User: The target is a DUF3179 domain-containing protein from Gammaproteobacteria, possibly just one domain of it. Its sequence is: MFNTPFNDIRLKNKQEVLALRFAGAPKNQLAIDTQFLIENPLYTNKVGQQKLIVLTDNTGANRVYDPEEVLLIHYDQDTTLTDNKGNRWLLTEGALTAADGKQLKRLPYHRAFWFGWYATYPNTRLIK

The starting design is an 88-residue minibinder: MRRKIKFDNGKTYVVEAEKFGEQIFVRLAEEKNGEPDENPTGASLFAADLKLIELYILSAASAKKFTKSDREKLKKALKELYKEVISQ

Backbone model:
């Protein structure tokens, strides 16, 4: 058993994670292995009561949005998404925007080495 | 709420579901060392309709190698979890 906050065997110390925390849920954190996100470019989860979707484009860049009640089912890894009702959404830095002007807002996130994140939030959830 | 499913190849998968407003959050992961491991089977969604949940989870890229028998076990588990979650 390791007693230091820097020693978590779930992931290598220098592996990069996309990391999420929100002020409304200060005891809930989520870290996601960036390699996992390359393999899962349209990925859905939550932190506390905050729904989120992580999009990873064809260059590996990650963007996080609040999906609200929208079920996105396809992402072309560029700028276009499709929901389960067949609507198209355009990816922009600030929002996902539907043809009728509806927007799903962008959420803040961090990129970090696993060791740094774990040292600060040892009870973080980890997706790998 | 969760179900563990032993697949024909001996691997164990975990399906989790919880109520989230008018939707259900559903997650499928392979269990490794007693812990769910979403890589390579990391599929999850928010949805209200069981058929959409089944379609999404079974069609996730990580589900490509499921046998017909394993897919039926997964469908049964999803149906059971759905009924339990909506009754809460």
């Amino acid at each position: 058993m390791f007693n230091t906050p820097f020693n978590d065997i779930r992931l290598k110390n220098k592996q990069e994670v996309l990391a999420l925390r929100f002020a409304g849920a200060p005891k809930n954190q989520l870290a996601i292995d960036t390699q996992f996100l390359i393999e899962n470019p349209l990925y859905t989860n939550k932190v506390g009561q905050q729904k989120l979707i992580v999009l990873t484009d064809n260059t590996g860049a990650n963007r996080v949005y609040d999906p609200e009640e929208v079920l996105l089912i396809h992402y072309d890894q560029d700028t276009t998404l499709t929901d389960n009702k067949g609507n198209r959404w355009l990816l922009t830095e600030g929002a996902l925007t539907a043809a009728d002007g509806k927007q799903l807002k962008r959420l803040p996130y961090h990129r970090a080495f696993w060791f740094g994140w774990y040292a600060t939030y040892p009870n973080t959830r980890l997706i790998k | 709420m969760r179900r563990k499913i032993k697949f024909d190849n001996g691997k164990t998968y975990v399906v989790e579901a919880e109520k989230f407003g008018e939707q259900i959050f559903v997650r499928l992961a392979e269990e490794k060392n007693g812990e769910p491991d979403e890589n390579p089977t990391g599929a999850s969604l928010f949805a209200a309709d069981l058929k959409l949940i089944e379609l999404y989870i079974l069609s996730a890229a990580s589900a490509k190698k499921f046998t017909k028998s394993d897919r039926e076990k997964l469908k049964k588990a999803l149906k059971e979890l759905y009924k339990e979650v909506i009754s809460q």

Where does it sit on the target?

Model: All structures and binding effects here are predicted by computation, and none is measured in an experiment. The binder lies against a site made mostly of strands. Its F20, F25 and F46 gather around target K46, and between them also cover T44, N45, Q49 and K51. Binder E18 forms a salt bridge with K46, while Q23 hydrogen-bonds to target K51 and S44 to the backbone of target T44. A binder loop carrying E38 and N39 meets target F36, Y43, I127 and K128.

User: What does Y to L at position 56 do? This tyrosine, in the binder's first helix, only grazes target L42 and L72.

Model: The substitution is predicted to strengthen binding, and the variant becomes the parent sequence. L56 rests against target I73 and the binder shifts: its S44 gains a hydrogen bond to target Y43, while its N39 stops packing against target K128. The smaller leucine probably fits this hydrophobic spot more snugly, though the shift may contribute too.

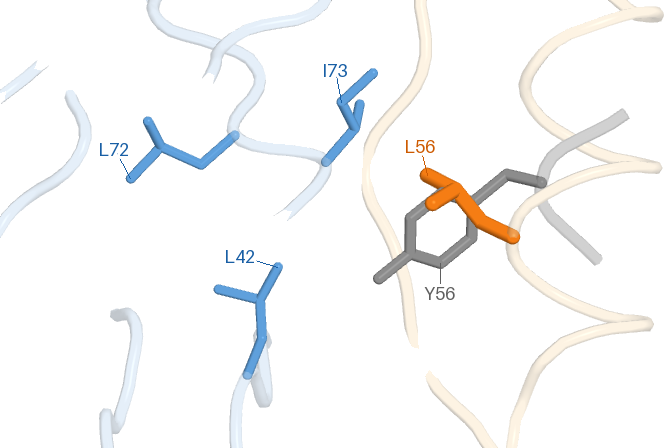
Y to L at position 56, with the old side chain gray, the new one orange, and target L42, L72 and I73 blue. These views use one predicted model apiece and draw its polar contacts as dashes; the discussion ignores those that don't recur across predictions.

User: How about P to N at position 40, a loop residue in faint contact with target K128?

Model: This is a predicted gain, so N40 joins L56 in the parent sequence. The asparagine touches K128 just as lightly, so contacts do not explain the result. Removing proline's constraint on the backbone may let the loop settle more comfortably.

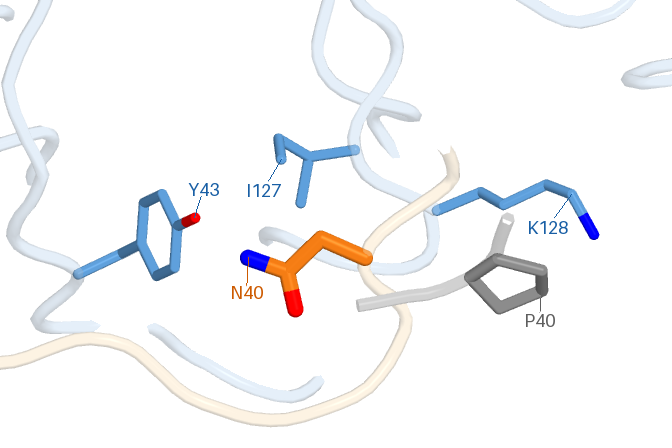
P to N at position 40, with target Y43, I127 and K128.

User: Binder F20, in the second strand, lies against target K46, Q49 and K51. What happens with F to D at position 20?

Model: Predicted binding is about unchanged, and the parent sequence keeps F20. D20 trades the ring's packing for a salt bridge with K51. Elsewhere, binder E38 gains a salt bridge with target R125, and binder N39 a hydrogen bond to the backbone of target L126. These polar contacts may roughly repay the lost packing.

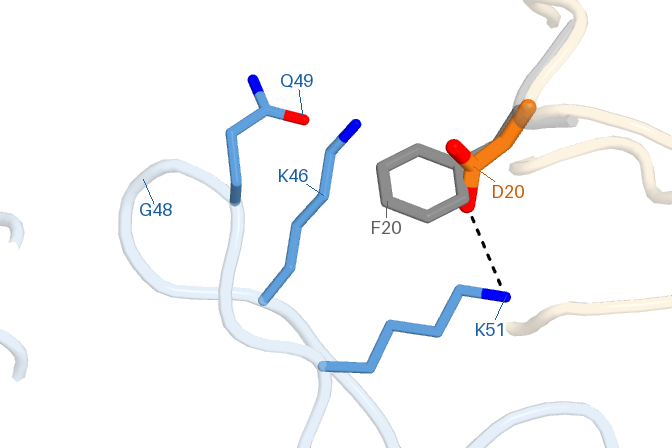
F to D at position 20, with target K46, G48, Q49 and K51.

User: And F to V at position 46? In the binder's fourth strand, this ring presses on target N45, K46 and K51.

Model: The predicted effect is strongly negative, so F46 stays. The variant cannot be placed reliably on the target, which leaves no new contacts to interpret. Valine is probably too short to cover the surface that the ring spans, including the hydrocarbon stems of the lysines.

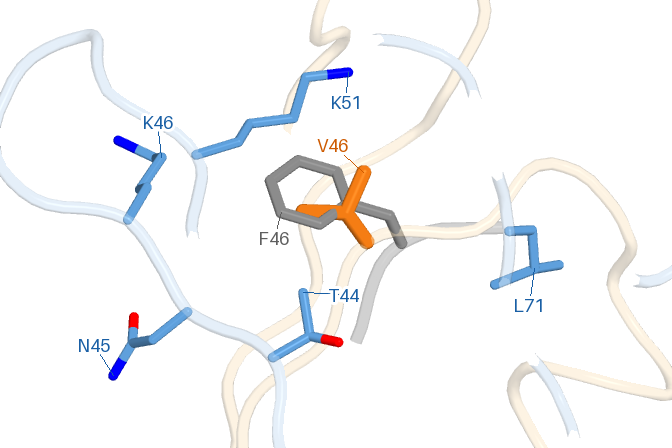
F to V at position 46, with target T44, N45, K46, K51 and L71.

User: What about E to L at position 38? In the parent sequence, this loop glutamate now only brushes target L126.

Model: The variant is far inferior by the score and is set aside. L38 makes only glancing contact with target R125, L126 and I127, which does not account for so large a change. The loop may prefer a charged, well-hydrated side chain, particularly a negative one near target R125.

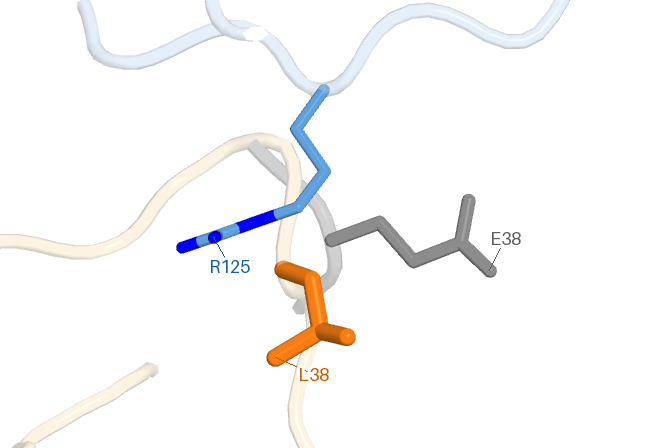
E to L at position 38, with target R125.

User: Binder Q23, in the third strand, hydrogen-bonds to target K51 and to both the side chain and backbone of E69, and it leans on L71. How does Q to N at position 23 fare?

Model: It brings a large predicted loss, and Q23 is retained. N23 keeps a hydrogen bond to E69 and the contact with L71, but loses the bonds to K51 and the E69 backbone. The backbone of binder A61 also loses its hydrogen bond to target N40. Asparagine carries the same amide on a chain one carbon shorter, which suggests that reach matters here.

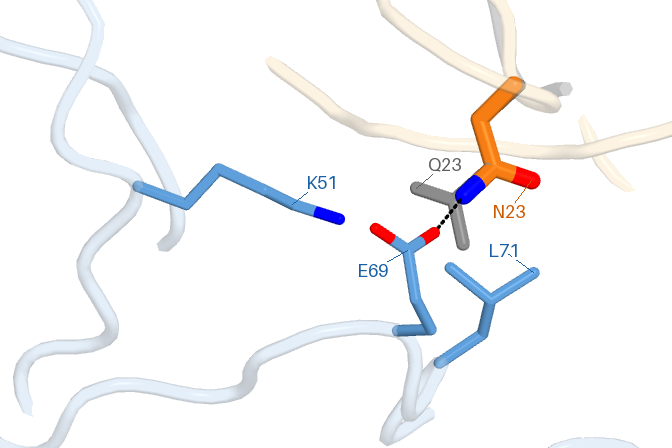
Q to N at position 23, with target K51, E69 and L71.

User: Back at the glutamate that brushes target L126, what comes of E to Y at position 38?

Model: Tyrosine is predicted to weaken binding greatly and is not adopted. It scarcely reaches target I127, and binder S44 loses its hydrogen bond to target Y43. Both leucine and tyrosine remove the charge without finding firm packing, so glutamate may contribute through longer-range attraction or the shape of the loop.

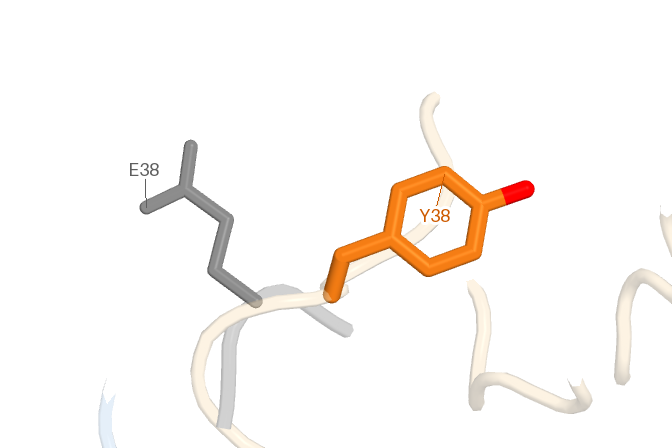
E to Y at position 38, with no target residue near enough to be drawn.

User: What does Q to Y at position 23 do, given the glutamine's contacts with target K51, E69 and L71?

Model: By the score, this variant is far inferior, and the parent sequence stands. No dependable bound arrangement emerges. A bulky, rigid ring probably cannot reproduce the amide's hydrogen bonds. Taken with the asparagine result, this suggests that the position needs both glutamine's length and its chemistry.

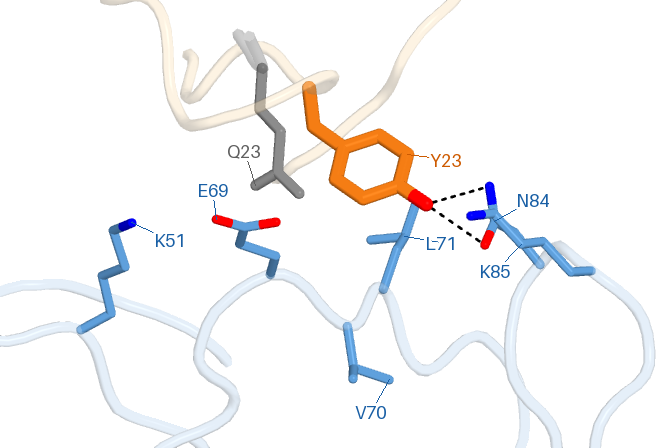
Q to Y at position 23, with target K51, E69, V70, L71, N84 and K85.

User: Binder N40 lightly touches target K128. What about N to E at position 40?

Model: The predicted effect is neutral, so N40 remains. E40 does pack against K128, but the closer contact brings no clear advantage. That two different polar residues do about equally well fits the idea that the earlier gain comes from removing proline.

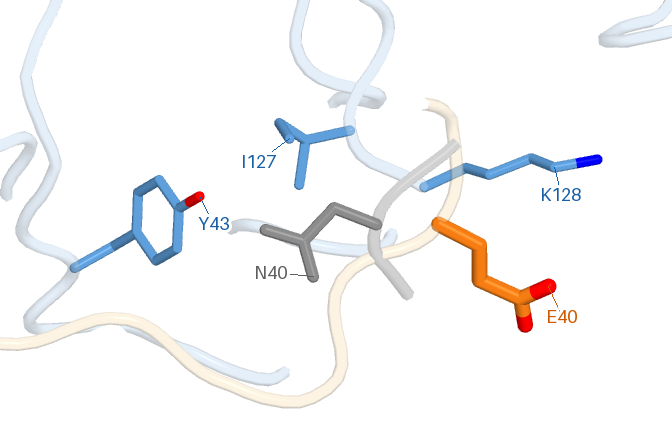
N to E at position 40, with target Y43, I127 and K128.

User: How does A to V at position 48 turn out? This loop alanine just reaches target L71.

Model: The variant is superior by the score, and V48 enters the parent sequence alongside L56 and N40. Valine sits firmly against L71. Its added methyl groups probably close a small gap and bury more hydrophobic surface.

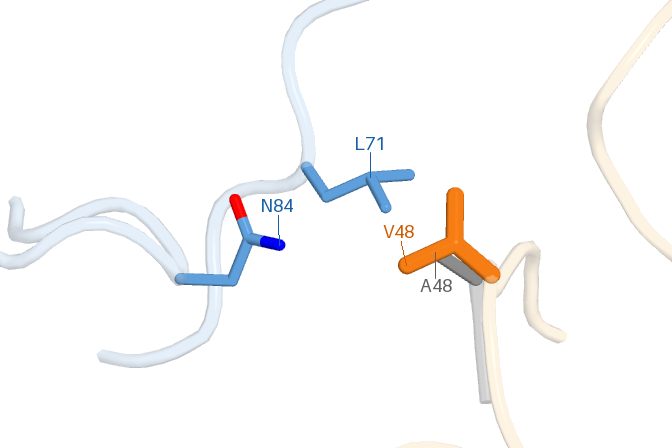
A to V at position 48, with target L71 and N84.

User: Binder S62, in the second helix, has no persistent contact with the target. What follows from S to V at position 62?

Model: There is essentially no predicted change, and serine is kept. Valine finds no lasting partner on the target either, so its extra hydrophobic surface presumably adds nothing to the interface.

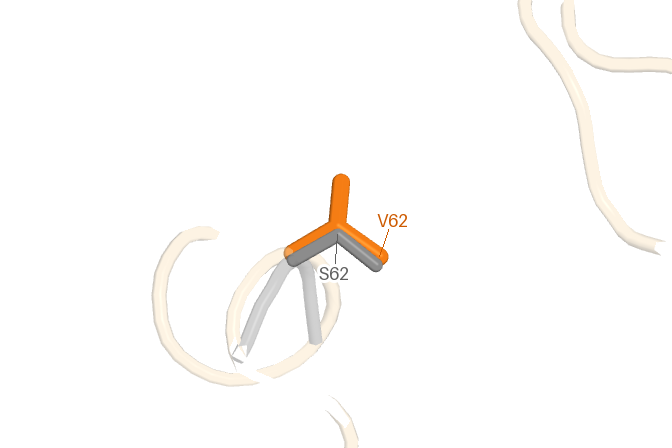
S to V at position 62, with no target residue close enough to show.

User: What about F to H at position 46? The phenylalanine currently covers target T44, N45, K46 and K51.

Model: The predicted loss is large, and the substitution is dropped. As with valine, the variant has no trustworthy placement on the target. Histidine is aromatic but smaller and more polar, so the patch seems to need a broad, nonpolar face.

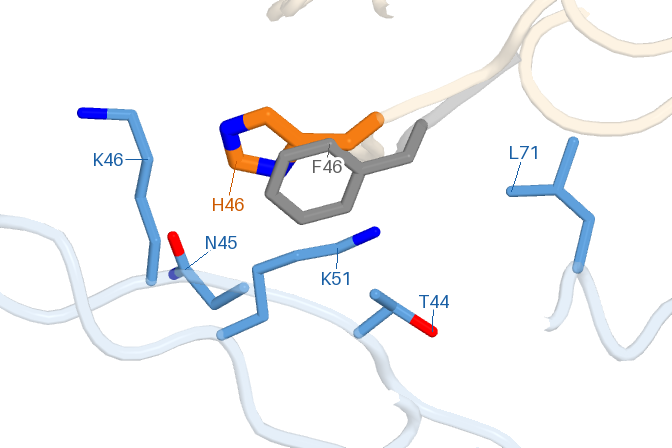
F to H at position 46, laid onto the pose of the parent sequence, with target T44, N45, K46, K51 and L71.

User: Binder V48 sits against target L71. What is the effect of V to L at position 48?

Model: The predicted effect is negative, so V48 stays. Leucine still packs against L71, and the contacts alone do not separate the two. With valine ahead of both alanine and leucine, the spot may suit an intermediate size, or the loop may favor a side chain that branches near the backbone.

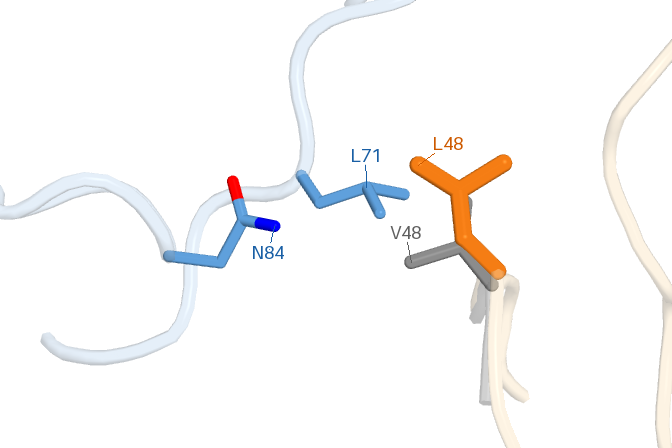
V to L at position 48, with target L71 and N84.

User: Next door, in the fourth strand, binder A47 grazes target L71. How about A to F at position 47?

Model: This is predicted to weaken binding sharply, and alanine is retained. Despite its size, F47 still only grazes L71. The hydrogen bond from the backbone of binder A61 to target N40 gives way to one from binder S62. The ring may disturb how the binder folds or sits while adding no useful packing.

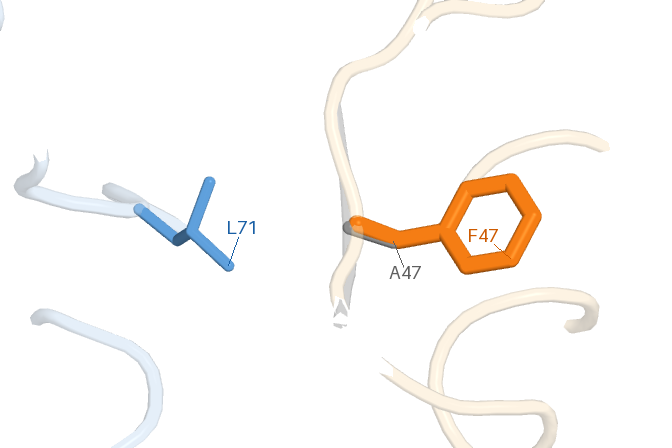
A to F at position 47, with target L71.

User: In the binder's loop, N39 now lies against target R10 and hydrogen-bonds to it and to the backbone of target L126. What does N to F at position 39 do?

Model: The result is a predicted loss, so N39 remains. F39 contacts target R10, R125 and L126 but makes neither hydrogen bond, and binder L52 comes away from target L71. Broader packing at this position apparently fails to make up for what is lost.

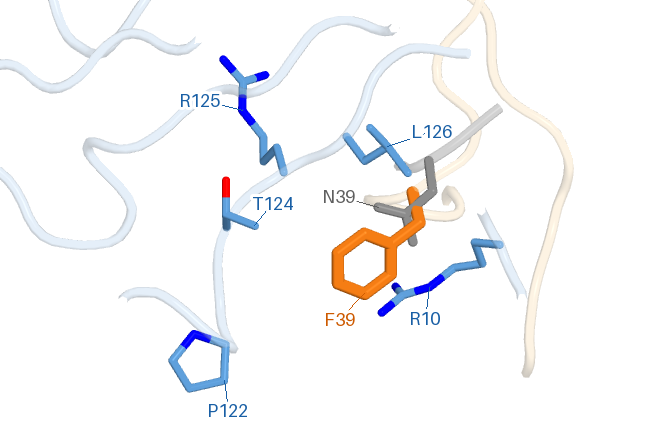
N to F at position 39, with target R10, P122, T124, R125 and L126.

User: Returning to the ring that covers target K46, Q49 and K51, what about F to E at position 20?

Model: It is inferior by the score and is not carried forward. E20 forms a salt bridge with K46, but the ring's packing is gone, and binder F46 loses its contact with target N45. Aspartate pairs with K51 and breaks even, so the value of a negative charge here may depend on which lysine it meets.

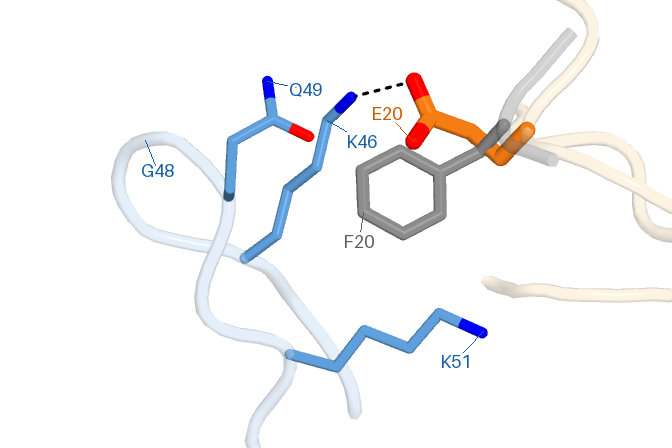
F to E at position 20, with target K46, G48, Q49 and K51.

User: Binder A61, in the second helix, rests on target E39, and its backbone hydrogen-bonds to target N40. How does A to Y at position 61 fare?

Model: The substitution is predicted to weaken binding, leaving A61 in place. Y61 still rests on E39, but the backbone hydrogen bond disappears. A small side chain probably lets this helix approach closely enough to form it.

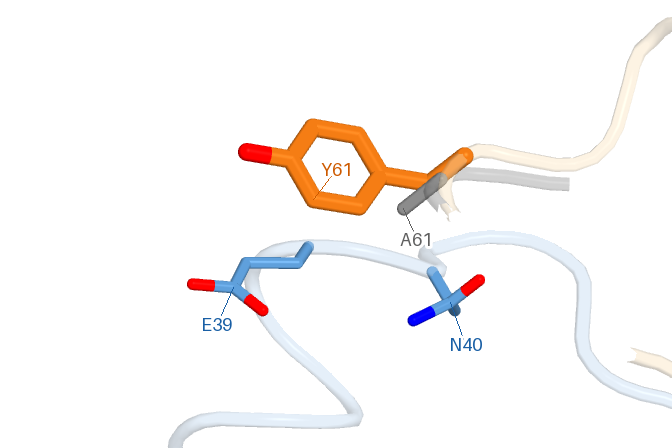
A to Y at position 61, with target E39 and N40.

User: And F to M at position 20, again replacing the ring against target K46, Q49 and K51?

Model: Here the predicted effect is strongly negative, and F20 is kept. M20 packs against K46 alone. Methionine offers neither the ring's breadth nor a compensating salt bridge, which may be why it fares worse than either acidic residue.

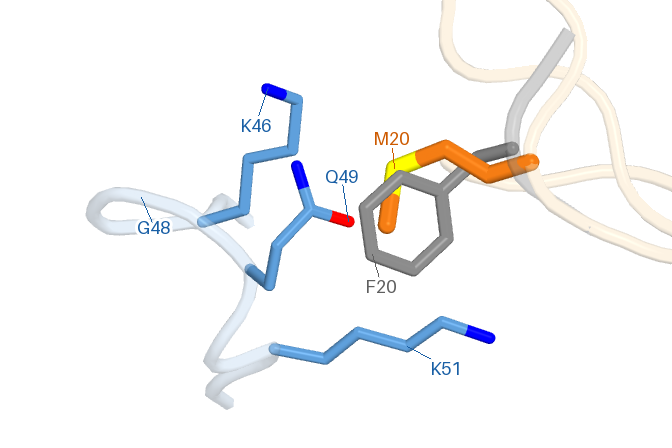
F to M at position 20, with target K46, G48, Q49 and K51.

User: Binder F25, in the third strand, lies on target N45 and K46. What happens with F to V at position 25?

Model: A large predicted loss follows, so F25 stays. V25 has no stable contact with the target. Binder E18 loses its salt bridge with K46, and binder S44 exchanges its hydrogen bonds to target Y43 and the T44 backbone for one to N45. The ring seems both to supply packing and to keep neighboring contacts aligned.

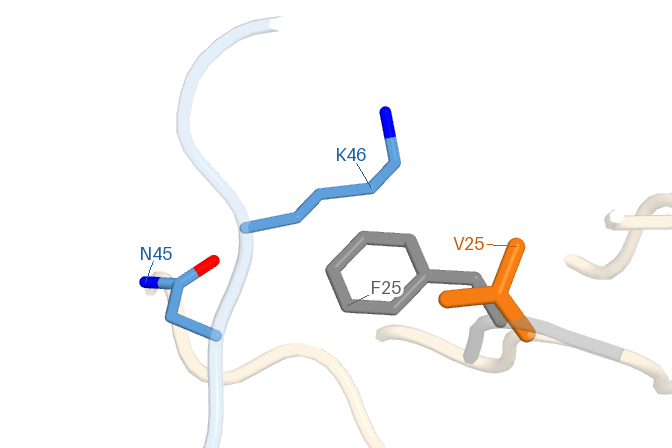
F to V at position 25, with target N45 and K46.

User: Which design is best overall?

Model: It is the one combining Y to L at position 56, P to N at position 40 and A to V at position 48. It is far superior to the starting design by the score, and its interface is predicted with confidence.

Its sequence is: MRRKIKFDNGKTYVVEAEKFGEQIFVRLAEEKNGEPDENNTGASLFAVDLKLIELLILSAASAKKFTKSDREKLKKALKELYKEVISQ

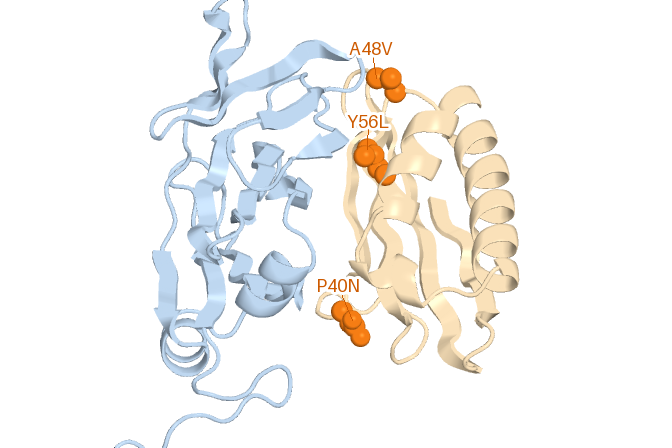
The whole final complex, with the target pale blue, the binder pale orange, and side chains that differ from the start as orange spheres.

User: What does this target want from a binder?

Model: The predictions favor broad, nonpolar rings around target K46, supplied by binder F20, F25 and F46, with E18 providing a salt bridge. Among the replacements tried for those rings, only aspartate at position 20 breaks even. Beside this core, they favor aliphatic side chains of fitting size: valine at 48 against target L71 and leucine at 56 against target I73. Binder L52 adds packing against target L71 and N84, though no variant tests it.

The favored polar contacts are specific. Glutamine at 23 spans target K51 and E69, asparagine at 39 links target R10 and the L126 backbone, and serine at 44 bonds to target Y43 and the T44 backbone. In the loop, the predictions prefer glutamate at 38 and asparagine or glutamate over proline at 40, for reasons the contacts leave unclear.

They disfavor shrinking the rings at 25 and 46, methionine or glutamate at 20, a shorter or bulkier residue at 23, and leucine at 48. They also disfavor large rings in place of the alanines at 47 and 61, and hydrophobic or aromatic replacements for the polar loop residues at 38 and 39.